# Modelled Interface of a Nanobody on a Gordonia HTH-Type Transcriptional Regulator

## Starting design and its placement

The target was an HTH-type transcriptional regulator from Gordonia; the sequence used may be a single domain of it. Regulators of this family typically bind DNA through a helix-turn-helix motif. The binder was a nanobody of 124 residues. All structures and binding outcomes described here were computed; none was measured. Residues are numbered sequentially along each chain, not by an antibody scheme.

Target sequence: MPLDPAAPPDSERLAPVHRLLVLAEQYPEVYRILVGRSTGGMVLRSTRDLVERLLTEQMAGRLEVAEQDFAATIAFLSWGVVGMQAAIADSGGALTARRAYDIVAGLLAPAEP

Starting binder sequence: QVQLQESGGGLVQAGGSLRLSCAASGRTSSIFFMGWFRQAPGKEREFVATVIWSGGITVYADFVKGRFTLSRDNAKNMVYLQMNSLKPEDTAVYYCGAFAPTRGSGVLALFIYWGQGTQVTVSS

Structure prediction before any mutation:
């Protein structure tokens, strides 16, 4: 698969999150190892740390949070993304990356303007 | 940005041994894990063994039961799969896989890189 032609557009509000969820849909056998229910704690923590590093780099300007709250928000989001990746990988195709993303984006919707 | 080259497959009798090798080249400093998966005809690809690069943690599928040993050479970005006590049900194409962040078209993303596969055939 080409690296980017099926990727969500970068203009999407939480595009970096969507891209991470797509990976769990594309490679469920890998994600069952990385974030599955029987995955050891060190592997799981290492995977979450990788997600946190990527989101720290890529979510700047995409979240409506105070500057002092950004790191804590990303720490929270990284665990949520890992949890959703596990749900996708264990779903047997029933939970798509699109549906999982819509759930996350809905929960993180900005306050009404 | 990561290329993987497998070697070591072949035909062996049940009870025999093979050693698979996988070499990574390219932008290997970002590899998160590297390991082995296999696919028999008509079945989905399944996990065999991997090492998580940070901390050197090895993980094995339950069916391995000590018959296979994964090792690595960090200096050469190599992993090896020593397969002992082979059974006919181990017959499959064995793929080396590596998981790494990669920047494509200005977007940093995680990718899984696969080798072309090496056939392992275990005759009874």
């Amino acid at each position: 698969m080409p690296l980017d032609p099926a990727a969500p557009p970068d203009s999407e509000r939480l595009a970096p999150v969507h891209r991470l969820l797509v990976l769990a849909e594309q490679y469920p056998e890998v994600y069952r190892i990385l974030v599955g229910r029987s995955t050891g704690g060190m592997v799981l923590r290492s995977t979450r740390d990788l997600v946190e590093r990527l989101l720290t780099e890529q979510m700047a300007g995409r979240l409506e949070v105070a500057e002092q709250d950004f790191a804590a928000t990303i720490a929270f989001l990284s665990w949520g993304v890992v949890g959703m990746q596990a749900a996708i990988a264990d779903s047997g195709g029933a939970l798509t990356a699109r549906r999982a993303y819509d759930i996350v984006a809905g929960l993180l919707a900005p306050a009404e303007p | 940005q990561v290329q993987l080259q497998e070697s070591g497959g072949g035909l062996v009798q049940a009870g025999g041994s093979l050693r698979l090798s996988c070499a990574a080249s390219g932008r290997t400093s970002s590899i998160f894990f590297m390991g082995w998966f296999r696919q028999a005809p008509g079945k989905e690809r399944e996990f065999v063994a991997t090492v998580i690069w940070s901390g050197g943690i090895t993980v094995y599928a339950d069916f391995v039961k000590g018959r296979f040993t994964l090792s690595r050479d960090n200096a050469k970005n190599m992993v090896y799969l020593q397969m002992n006590s082979l059974k006919p049900e181990d017959t499959a194409v064995y793929y080396c896989g590596a998981f790494a962040p990669t920047r494509g078209s200005g977007v940093l993303a995680l990718f899984i890189y696969w080798g072309q596969g090496t056939q392992v055939t275990v005759s009874s």

The starting nanobody was modelled against a largely helical, mostly nonpolar surface. From CDR1, Phe32 lay against target Ser46, Thr47 and Leu50, and Phe33 against target Val30 and Leu34. Framework residues Phe37 and Phe47 covered target Glu29, Val30 and Ile33, while Ile52 and Ile57 of CDR2 reached target Val43 and Met42. CDR3 supplied the rest. Phe99, Leu110 and Ile112 filled nonpolar ground around target Tyr27, Leu23 and Leu54, Arg103 formed a salt bridge with target Glu57, and Leu108 combined contact with target Leu54 and a backbone hydrogen bond to target Gln58. This design was the first reference.

## CDR1 and the CDR3 loop

Step 1 tested one CDR3 mutation, aspartate in place of Ser105. Predicted affinity was essentially unchanged, and the reference stayed as it was. Ser105 had made only marginal contact with target Asp4, and Asp105 made no lasting contact at all. A position so loosely engaged probably had little to lose, even to a negative charge.

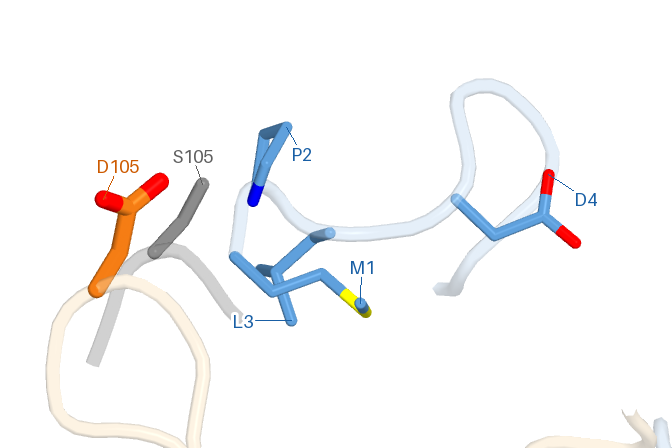
Close-up of aspartate in place of Ser105 near target Met1, Pro2, Leu3 and Asp4, with the old side chain in gray, the new one in orange and the target's residues in blue. These views use one predicted model apiece and draw its polar contacts as dashes; the discussion ignores those that don't recur across predictions.

Step 2 combined three mutations: leucine in place of Phe33, threonine in place of Val107 and valine in place of Leu108. The combination was a poorer predicted binder, so the reference was kept. Phe33 had covered target Val30 and Leu34, Leu108 had held target Leu54 and Gln58, and Val107 had no steady partner. The model could not place the variant reliably, so its new contacts are unknown. Loss of side-chain bulk at 33 and 108 may have contributed, but the three effects cannot be separated.

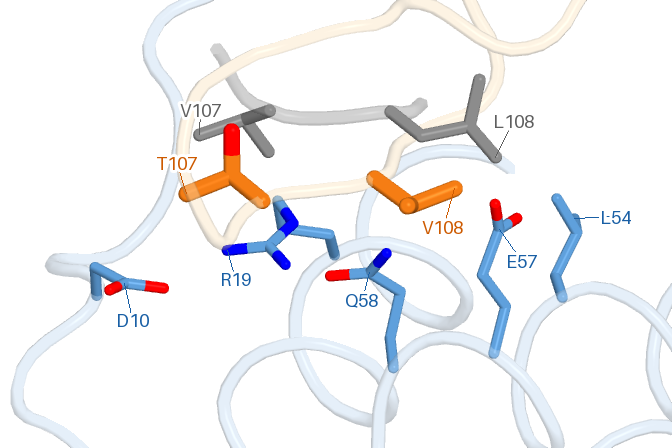
Close-up of valine in place of Leu108 and threonine in place of Val107, with target Asp10, Arg19, Leu54, Glu57 and Gln58.

Step 3 also made three changes: valine in place of Phe33, alanine in place of Ser105 and threonine in place of Leu108. Predicted affinity stayed about level, and the reference did not change. Val33 kept target Leu34 but gave up Val30. Thr108 retained both the contact with target Leu54 and the backbone hydrogen bond to target Gln58, while Ala105 touched nothing consistently. Nearby, Phe99 moved its contacts from target Leu34 to Tyr27 and Val30, and Leu110 lost target Leu54. The preserved contacts at 108 may have helped offset the smaller side chains.

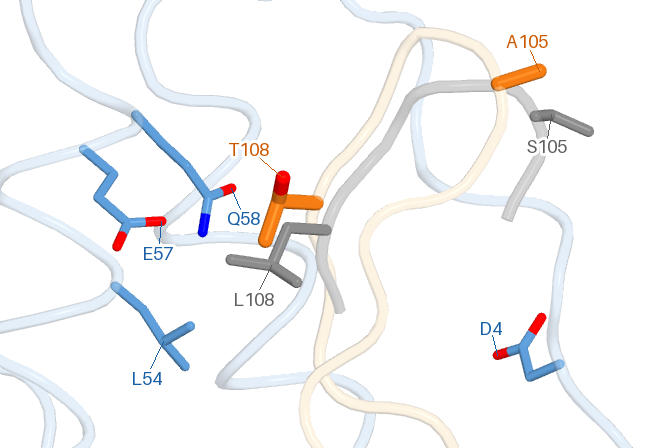
Close-up of threonine in place of Leu108 and alanine in place of Ser105, with target Asp4, Leu54, Glu57 and Gln58.

## Nonpolar side chains across the three CDRs

Step 4 placed valine at both Phe32 and Ile57, and isoleucine at Leu110. The set was expected to reduce affinity, and the reference was retained. In the reference, Phe32 covered target Ser46, Thr47 and Leu50, Ile57 met target Met42, and Leu110 sat among target Leu20, Leu23, Leu50 and Leu54. No trustworthy placement emerged for the variant. All three replacements were nonpolar, so polarity is not an obvious cause; the smaller size of valine at 32 is one possibility, though nothing isolates it.

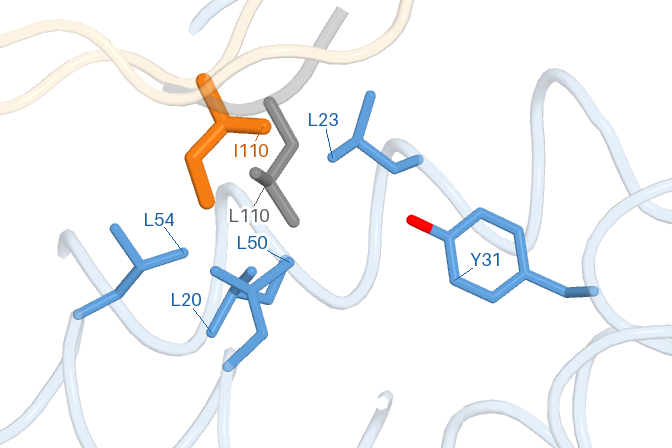
Close-up of isoleucine in place of Leu110, with target Leu20, Leu23, Tyr31, Leu50 and Leu54.

Step 5 paired asparagine in place of Ser105 with valine in place of Leu110. There was no appreciable change in predicted affinity, and the reference stood. Asn105 found no steady partner. Val110 kept target Leu23 but lost Leu20, Leu50 and Leu54, as might be expected of a shorter side chain. Why losing those contacts cost so little is not clear from the model.

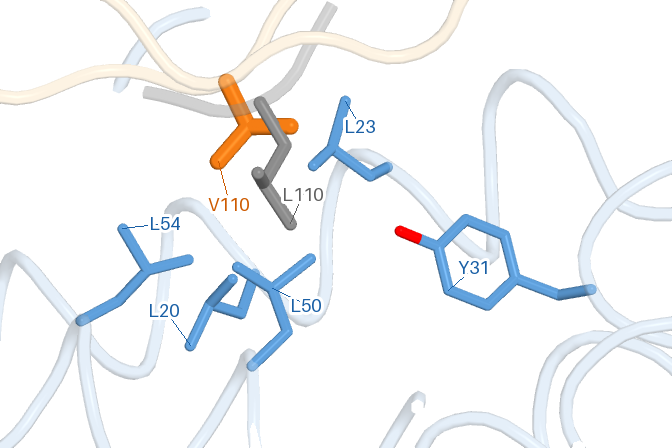
Close-up of valine in place of Leu110, with target Leu20, Leu23, Tyr31, Leu50 and Leu54.

Step 6 brought together leucine in place of Phe33, serine in place of Gly104 and aspartate in place of Ser105. The modelled interface improved greatly, and all three mutations were carried into the new reference. The direct contacts do not explain the gain: Leu33 only grazed target Val30, and neither Ser104 nor Asp105 held a target residue. The whole binder shifted, however, with Phe47 gaining target Glu29 and Phe99 losing target Leu34. A smaller side chain at 33 may have allowed this resettling, but the credit remains shared, although aspartate at 105 alone had changed little in the starting design.

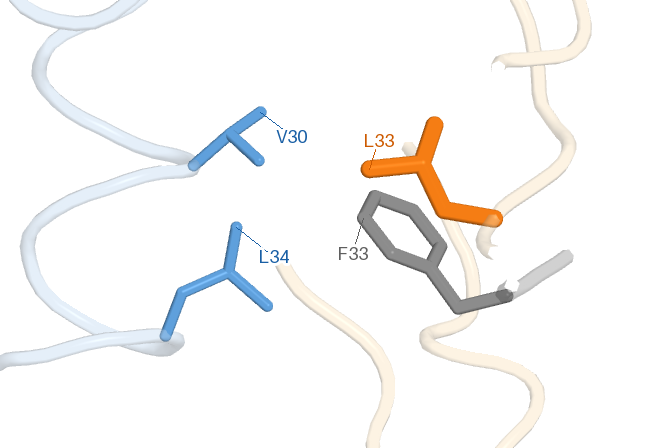
Close-up of leucine in place of Phe33, with target Val30 and Leu34.

## CDR1 and the far end of CDR3

Step 7 introduced tyrosine in place of Leu33, asparagine in place of Ser54 and tyrosine in place of Phe111. Predicted affinity was lower, so the reference was unchanged. Two of the replacements gained contacts: Tyr33 met target Val30 and Leu34, and Tyr111 kept target Pro2 while adding Leu3. Asn54, in contrast, lost the hydrogen bond that Ser54 had made to target Ser46, and Phe47 lost target Glu29. The missing hydrogen bond is a plausible part of the cost, but the step does not isolate it.

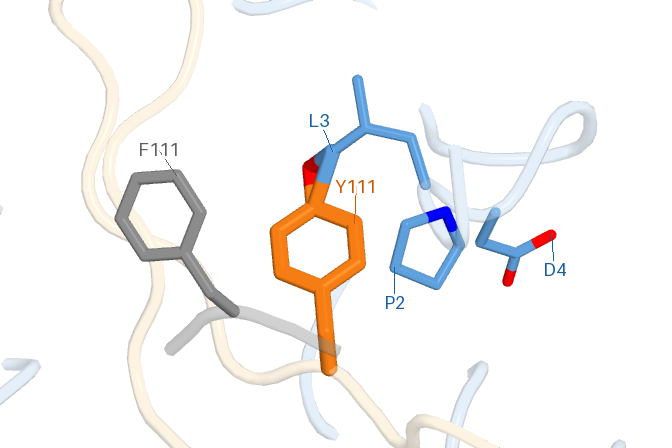
Close-up of tyrosine in place of Phe111, with target Pro2, Leu3 and Asp4.

Step 8 changed two CDR3 residues, with isoleucine in place of Leu108 and threonine in place of Ile112. Affinity was predicted to fall sharply, and the reference remained. Leu108 had lain against target Arg53, Leu54 and Glu57, with backbone hydrogen bonds to target Glu57 and Gln58; Ile112 had covered target Tyr27. Both replacements lost all steady contact as the binder shifted. The smaller, more polar threonine was probably a weaker partner for Tyr27, though the damage cannot be divided between the two sites.

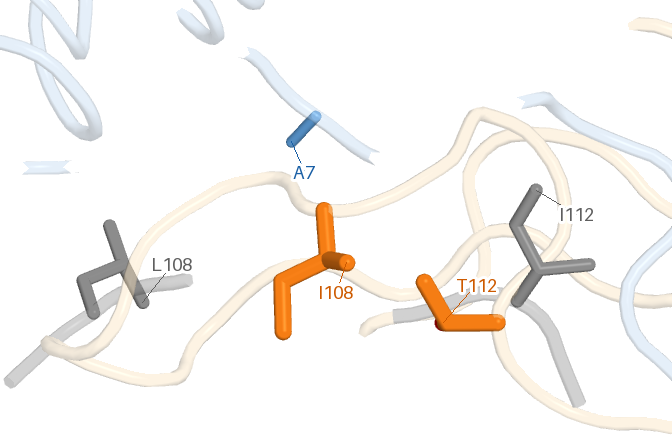
Close-up of isoleucine in place of Leu108 and threonine in place of Ile112 near target Ala7, with the old binder laid onto the new pose.

Step 9 put threonine in place of Phe32, valine in place of Leu33 and histidine in place of Leu108. This was a far poorer predicted binder, and the reference was kept. Phe32 had spanned target Leu34, Ser46, Thr47 and Leu50, and Leu108 had anchored the other side at target Arg53, Leu54 and Glu57. The variant could not be placed with confidence. Replacing two large nonpolar side chains with more polar ones probably weakened the hold on this surface, but the share of each is unknown.

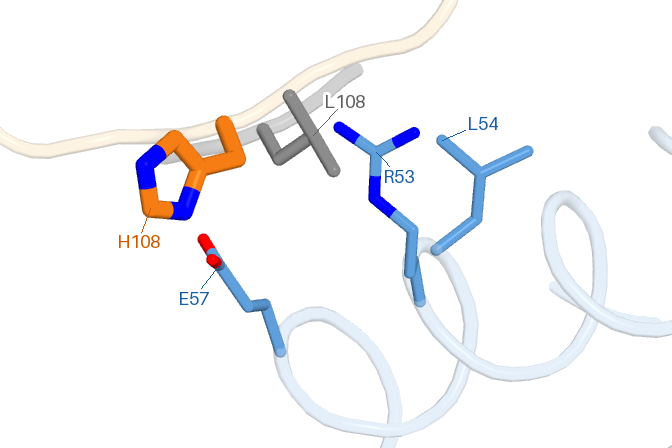
Close-up of histidine in place of Leu108 near target Arg53, Leu54 and Glu57, with the variant laid onto the earlier design's pose.

## The CDR3 core and its neighbours at target Glu57

Step 10 was a single mutation, valine in place of Leu110. Predicted affinity decreased markedly, leaving the reference in place. Leu110 had touched target Leu23 and Leu54; Val110 kept only Leu23. Phe99 gained target Leu34 and Phe111 gained Leu3, while Phe47 lost Glu29. The shorter side chain probably left the Leu54 side underfilled. The same replacement, paired with asparagine at 105, had cost little in the starting design, so its effect appears to depend on the surrounding pose.

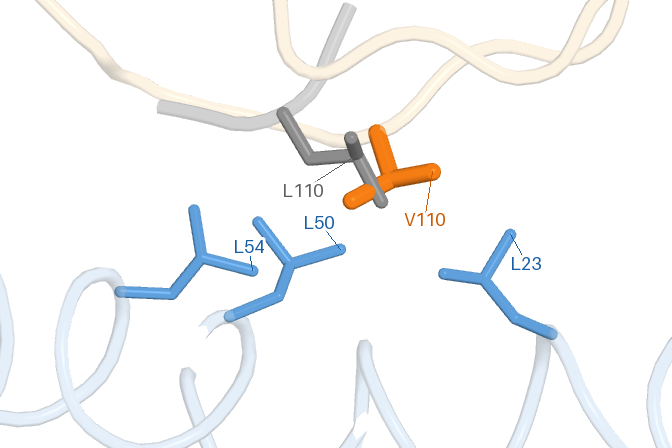
Close-up of valine in place of Leu110, with target Leu23, Leu50 and Leu54.

Step 11 joined methionine in place of Arg103 with valine in place of Gly106. The modelled interface deteriorated, and the reference was not replaced. Arg103 had formed a salt bridge with target Glu57. Met103 still lay against Glu57 and added Leu54, but it carries no charge to pair with the glutamate, a likely part of the loss. Val106 made only slight contact with target Gln58, and the binder shifted, so the two mutations cannot be judged separately.

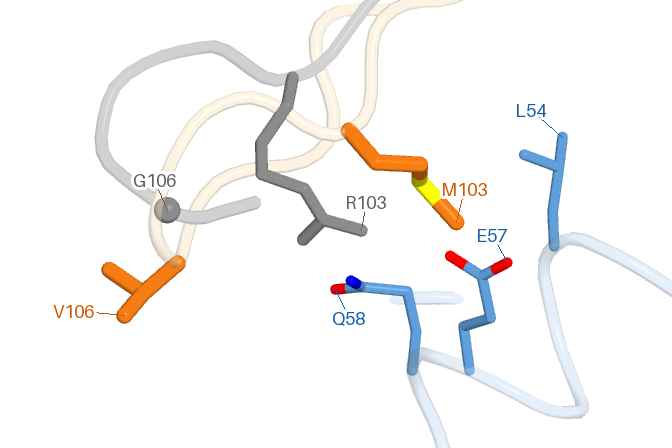
Close-up of methionine in place of Arg103 and valine in place of Gly106 near target Leu54, Glu57 and Gln58, with the old binder laid onto the new pose.

Step 12 placed phenylalanine in place of Gly106. Affinity was expected to be strongly reduced, so the reference stayed. Gly106 had barely met target Glu57, whereas Phe106 covered target Leu54. That gain came with a shifted pose in which Leu108 lost its contact with Glu57 and its backbone hydrogen bond to Gln58. The bulky ring probably disturbed its neighbour more than its own contact repaid.

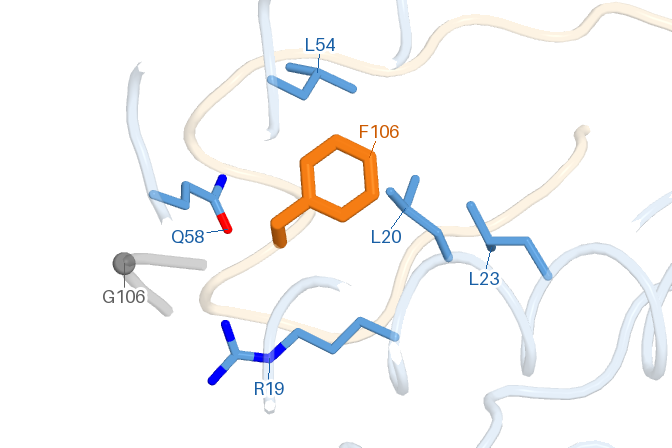
Close-up of phenylalanine in place of Gly106 near target Arg19, Leu20, Leu23, Leu54 and Gln58, with the old binder laid onto the new pose.

## CDR2 and the CDR3 flank

Step 13 made two CDR2 mutations, isoleucine in place of Gly55 and threonine in place of Ile57. Predicted affinity was higher, and both entered the reference. Gly55 had no steady partner, while Ile55 settled against target Met42 and Val43. Thr57 contacted Val43, where Ile57 had made only weak contact with Ile33 and Val43. New nonpolar cover from Ile55 is a reasonable explanation, though the pair was not separated.

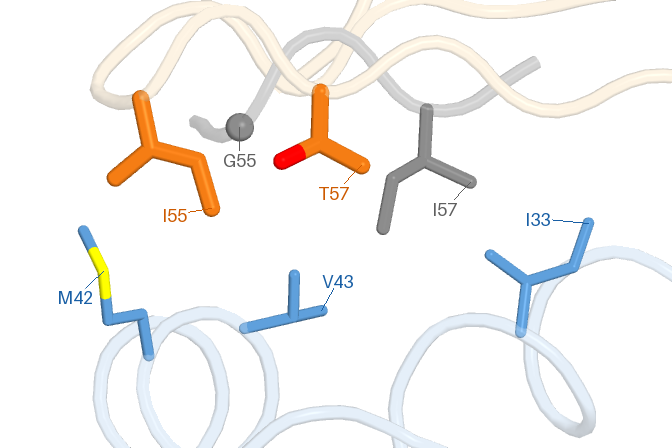
Close-up of isoleucine in place of Gly55 and threonine in place of Ile57, with target Ile33, Met42 and Val43.

Step 14 put lysine in place of Phe111. It was a much poorer predicted binder, and the reference held. Phe111 had rested on target Pro2; Lys111 came only marginally near target Asp4. Elsewhere, Phe47 lost Glu29, Ile55 lost Val43 and Phe99 lost Tyr27. A charged, flexible side chain was probably a poor substitute for an aromatic one on Pro2, and any attraction to Asp4 did not compensate.

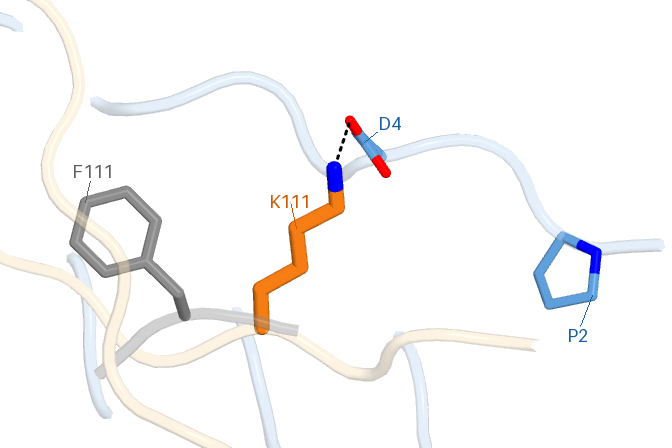
Close-up of lysine in place of Phe111, with target Pro2 and Asp4.

Step 15 installed tyrosine in place of Val59 in CDR2. The change was expected to enhance affinity, and Tyr59 joined the reference. Both side chains contacted target Ile33, but the larger aromatic one probably covered it more fully. Phe37 also gained target Tyr27 and Phe47 gained Val30, while Thr57 lost Val43.

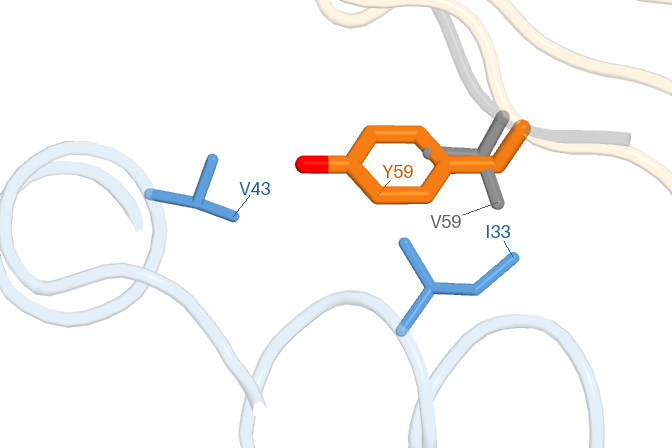
Close-up of tyrosine in place of Val59, with target Ile33 and Val43.

Step 16 combined lysine in place of Ile55 with valine in place of Ile112. Predicted affinity dropped steeply, and the reference was unchanged. Lys55 kept target Met42 but lost Val43; Val112 exchanged target Leu23 for Val30 while keeping Tyr27. The shifted pose gained a salt bridge from Arg45 to target Glu29 and a hydrogen bond from Tyr59 to the backbone of target Thr39, yet Phe32 and Leu33 each lost a contact. A charge on the nonpolar Met42 and Val43 patch may have been costly, but the second mutation leaves this uncertain.

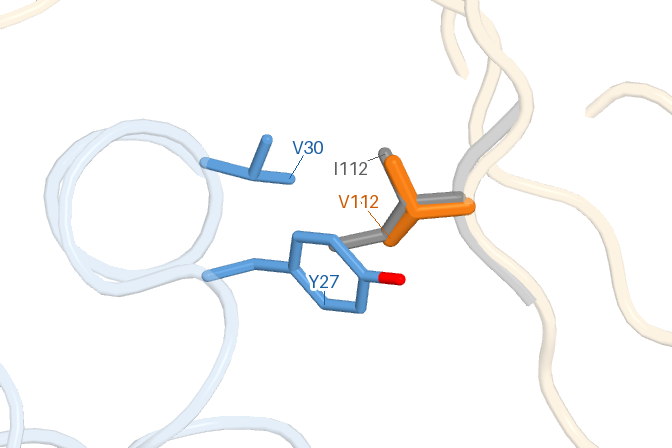
Close-up of valine in place of Ile112 near target Tyr27 and Val30, with the old binder laid onto the new pose.

Step 17 set tryptophan in place of Thr50. The result was a far lower predicted affinity, and the reference stayed. Thr50 had only brushed target Ile33, and Trp50 held no target residue steadily. Phe32 lost Thr47, while Leu108 gained Glu57. These small changes do not account for so large a drop; the bulk of tryptophan may simply have fitted poorly.

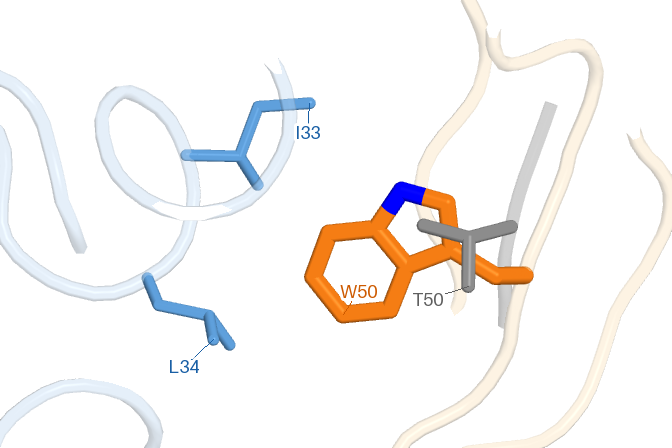
Close-up of tryptophan in place of Thr50, with target Ile33 and Leu34.

## Phe99, Leu108 and Tyr113

Step 18 replaced three CDR3 residues, with glycine for Phe99, serine for Leu108 and valine for Tyr113. Affinity was predicted to be much reduced, and the reference was kept. Phe99 had covered target Tyr27 and Val30, Leu108 had held target Arg53 and Leu54 with backbone hydrogen bonds to Glu57 and Gln58, and Tyr113 had only grazed Pro2. The model gave no dependable placement. Removing two sizeable nonpolar side chains is a likely contributor, but no single mutation can be blamed.

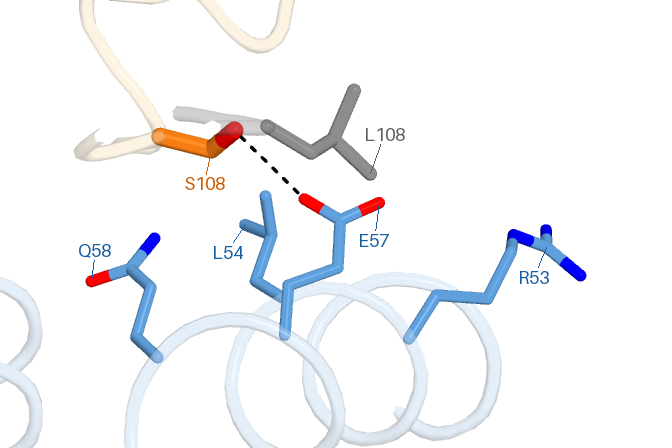
Close-up of serine in place of Leu108, with target Arg53, Leu54, Glu57 and Gln58.

## The resulting complex

The best design overall was the reference from step 15. It carried Leu33, Ile55, Thr57, Tyr59, Ser104 and Asp105, and was predicted to bind far better than the starting nanobody, with a confidently modelled interface.

Final binder sequence: QVQLQESGGGLVQAGGSLRLSCAASGRTSSIFLMGWFRQAPGKEREFVATVIWSIGTTYYADFVKGRFTLSRDNAKNMVYLQMNSLKPEDTAVYYCGAFAPTRSDGVLALFIYWGQGTQVTVSS

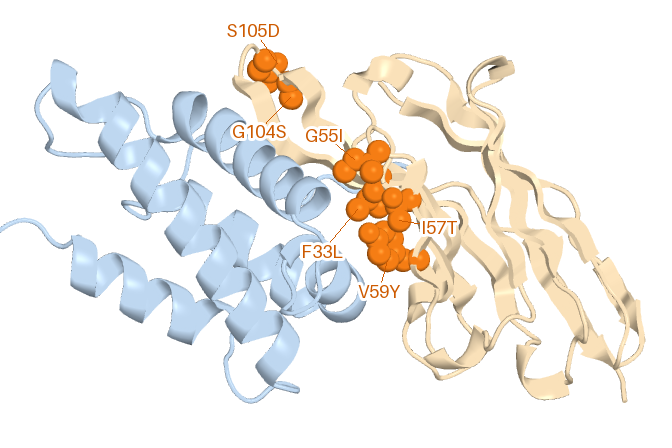
The whole final complex, with the target in pale blue, the binder in pale orange and the side chains that differ from the start shown as orange spheres.

## What this target wants from a binder

The predictions favor a broad nonpolar surface with a few well-placed polar contacts. In CDR1, Phe32 spans target Leu34, Ser46, Thr47 and Leu50; the sets that replaced it with valine or threonine all scored poorly. Leucine at 33 belongs to the best design, but its own contribution was never isolated.

In CDR2, the model favors tyrosine at 59, against target Ile33, the clearest single gain. Isoleucine at 55 suits target Met42 and Val43, though it arrived with Thr57. Tryptophan at 50 is best avoided.

In CDR3, leucine at 110 is favored in the improved pose, where valine alone was costly. Phenylalanine at 111 suits target Pro2 better than lysine does. Glycine at 106 should not give way to phenylalanine. Leu108 links target Leu54 to backbone hydrogen bonds at Glu57 and Gln58; threonine was tolerated there in the starting design, while valine, isoleucine, histidine and serine appeared only in losing combinations. Arg103 offers a charge match to target Glu57, and Phe99 and Ile112 cover the Tyr27 region, but the evidence for keeping these three comes from combined mutations.

Overall, the predictions favor filling the nonpolar patches without forcing bulk into tight positions or setting a charge where a nonpolar side chain already fits. New contacts alone were not a reliable guide: several variants gained some and were still predicted to bind less well.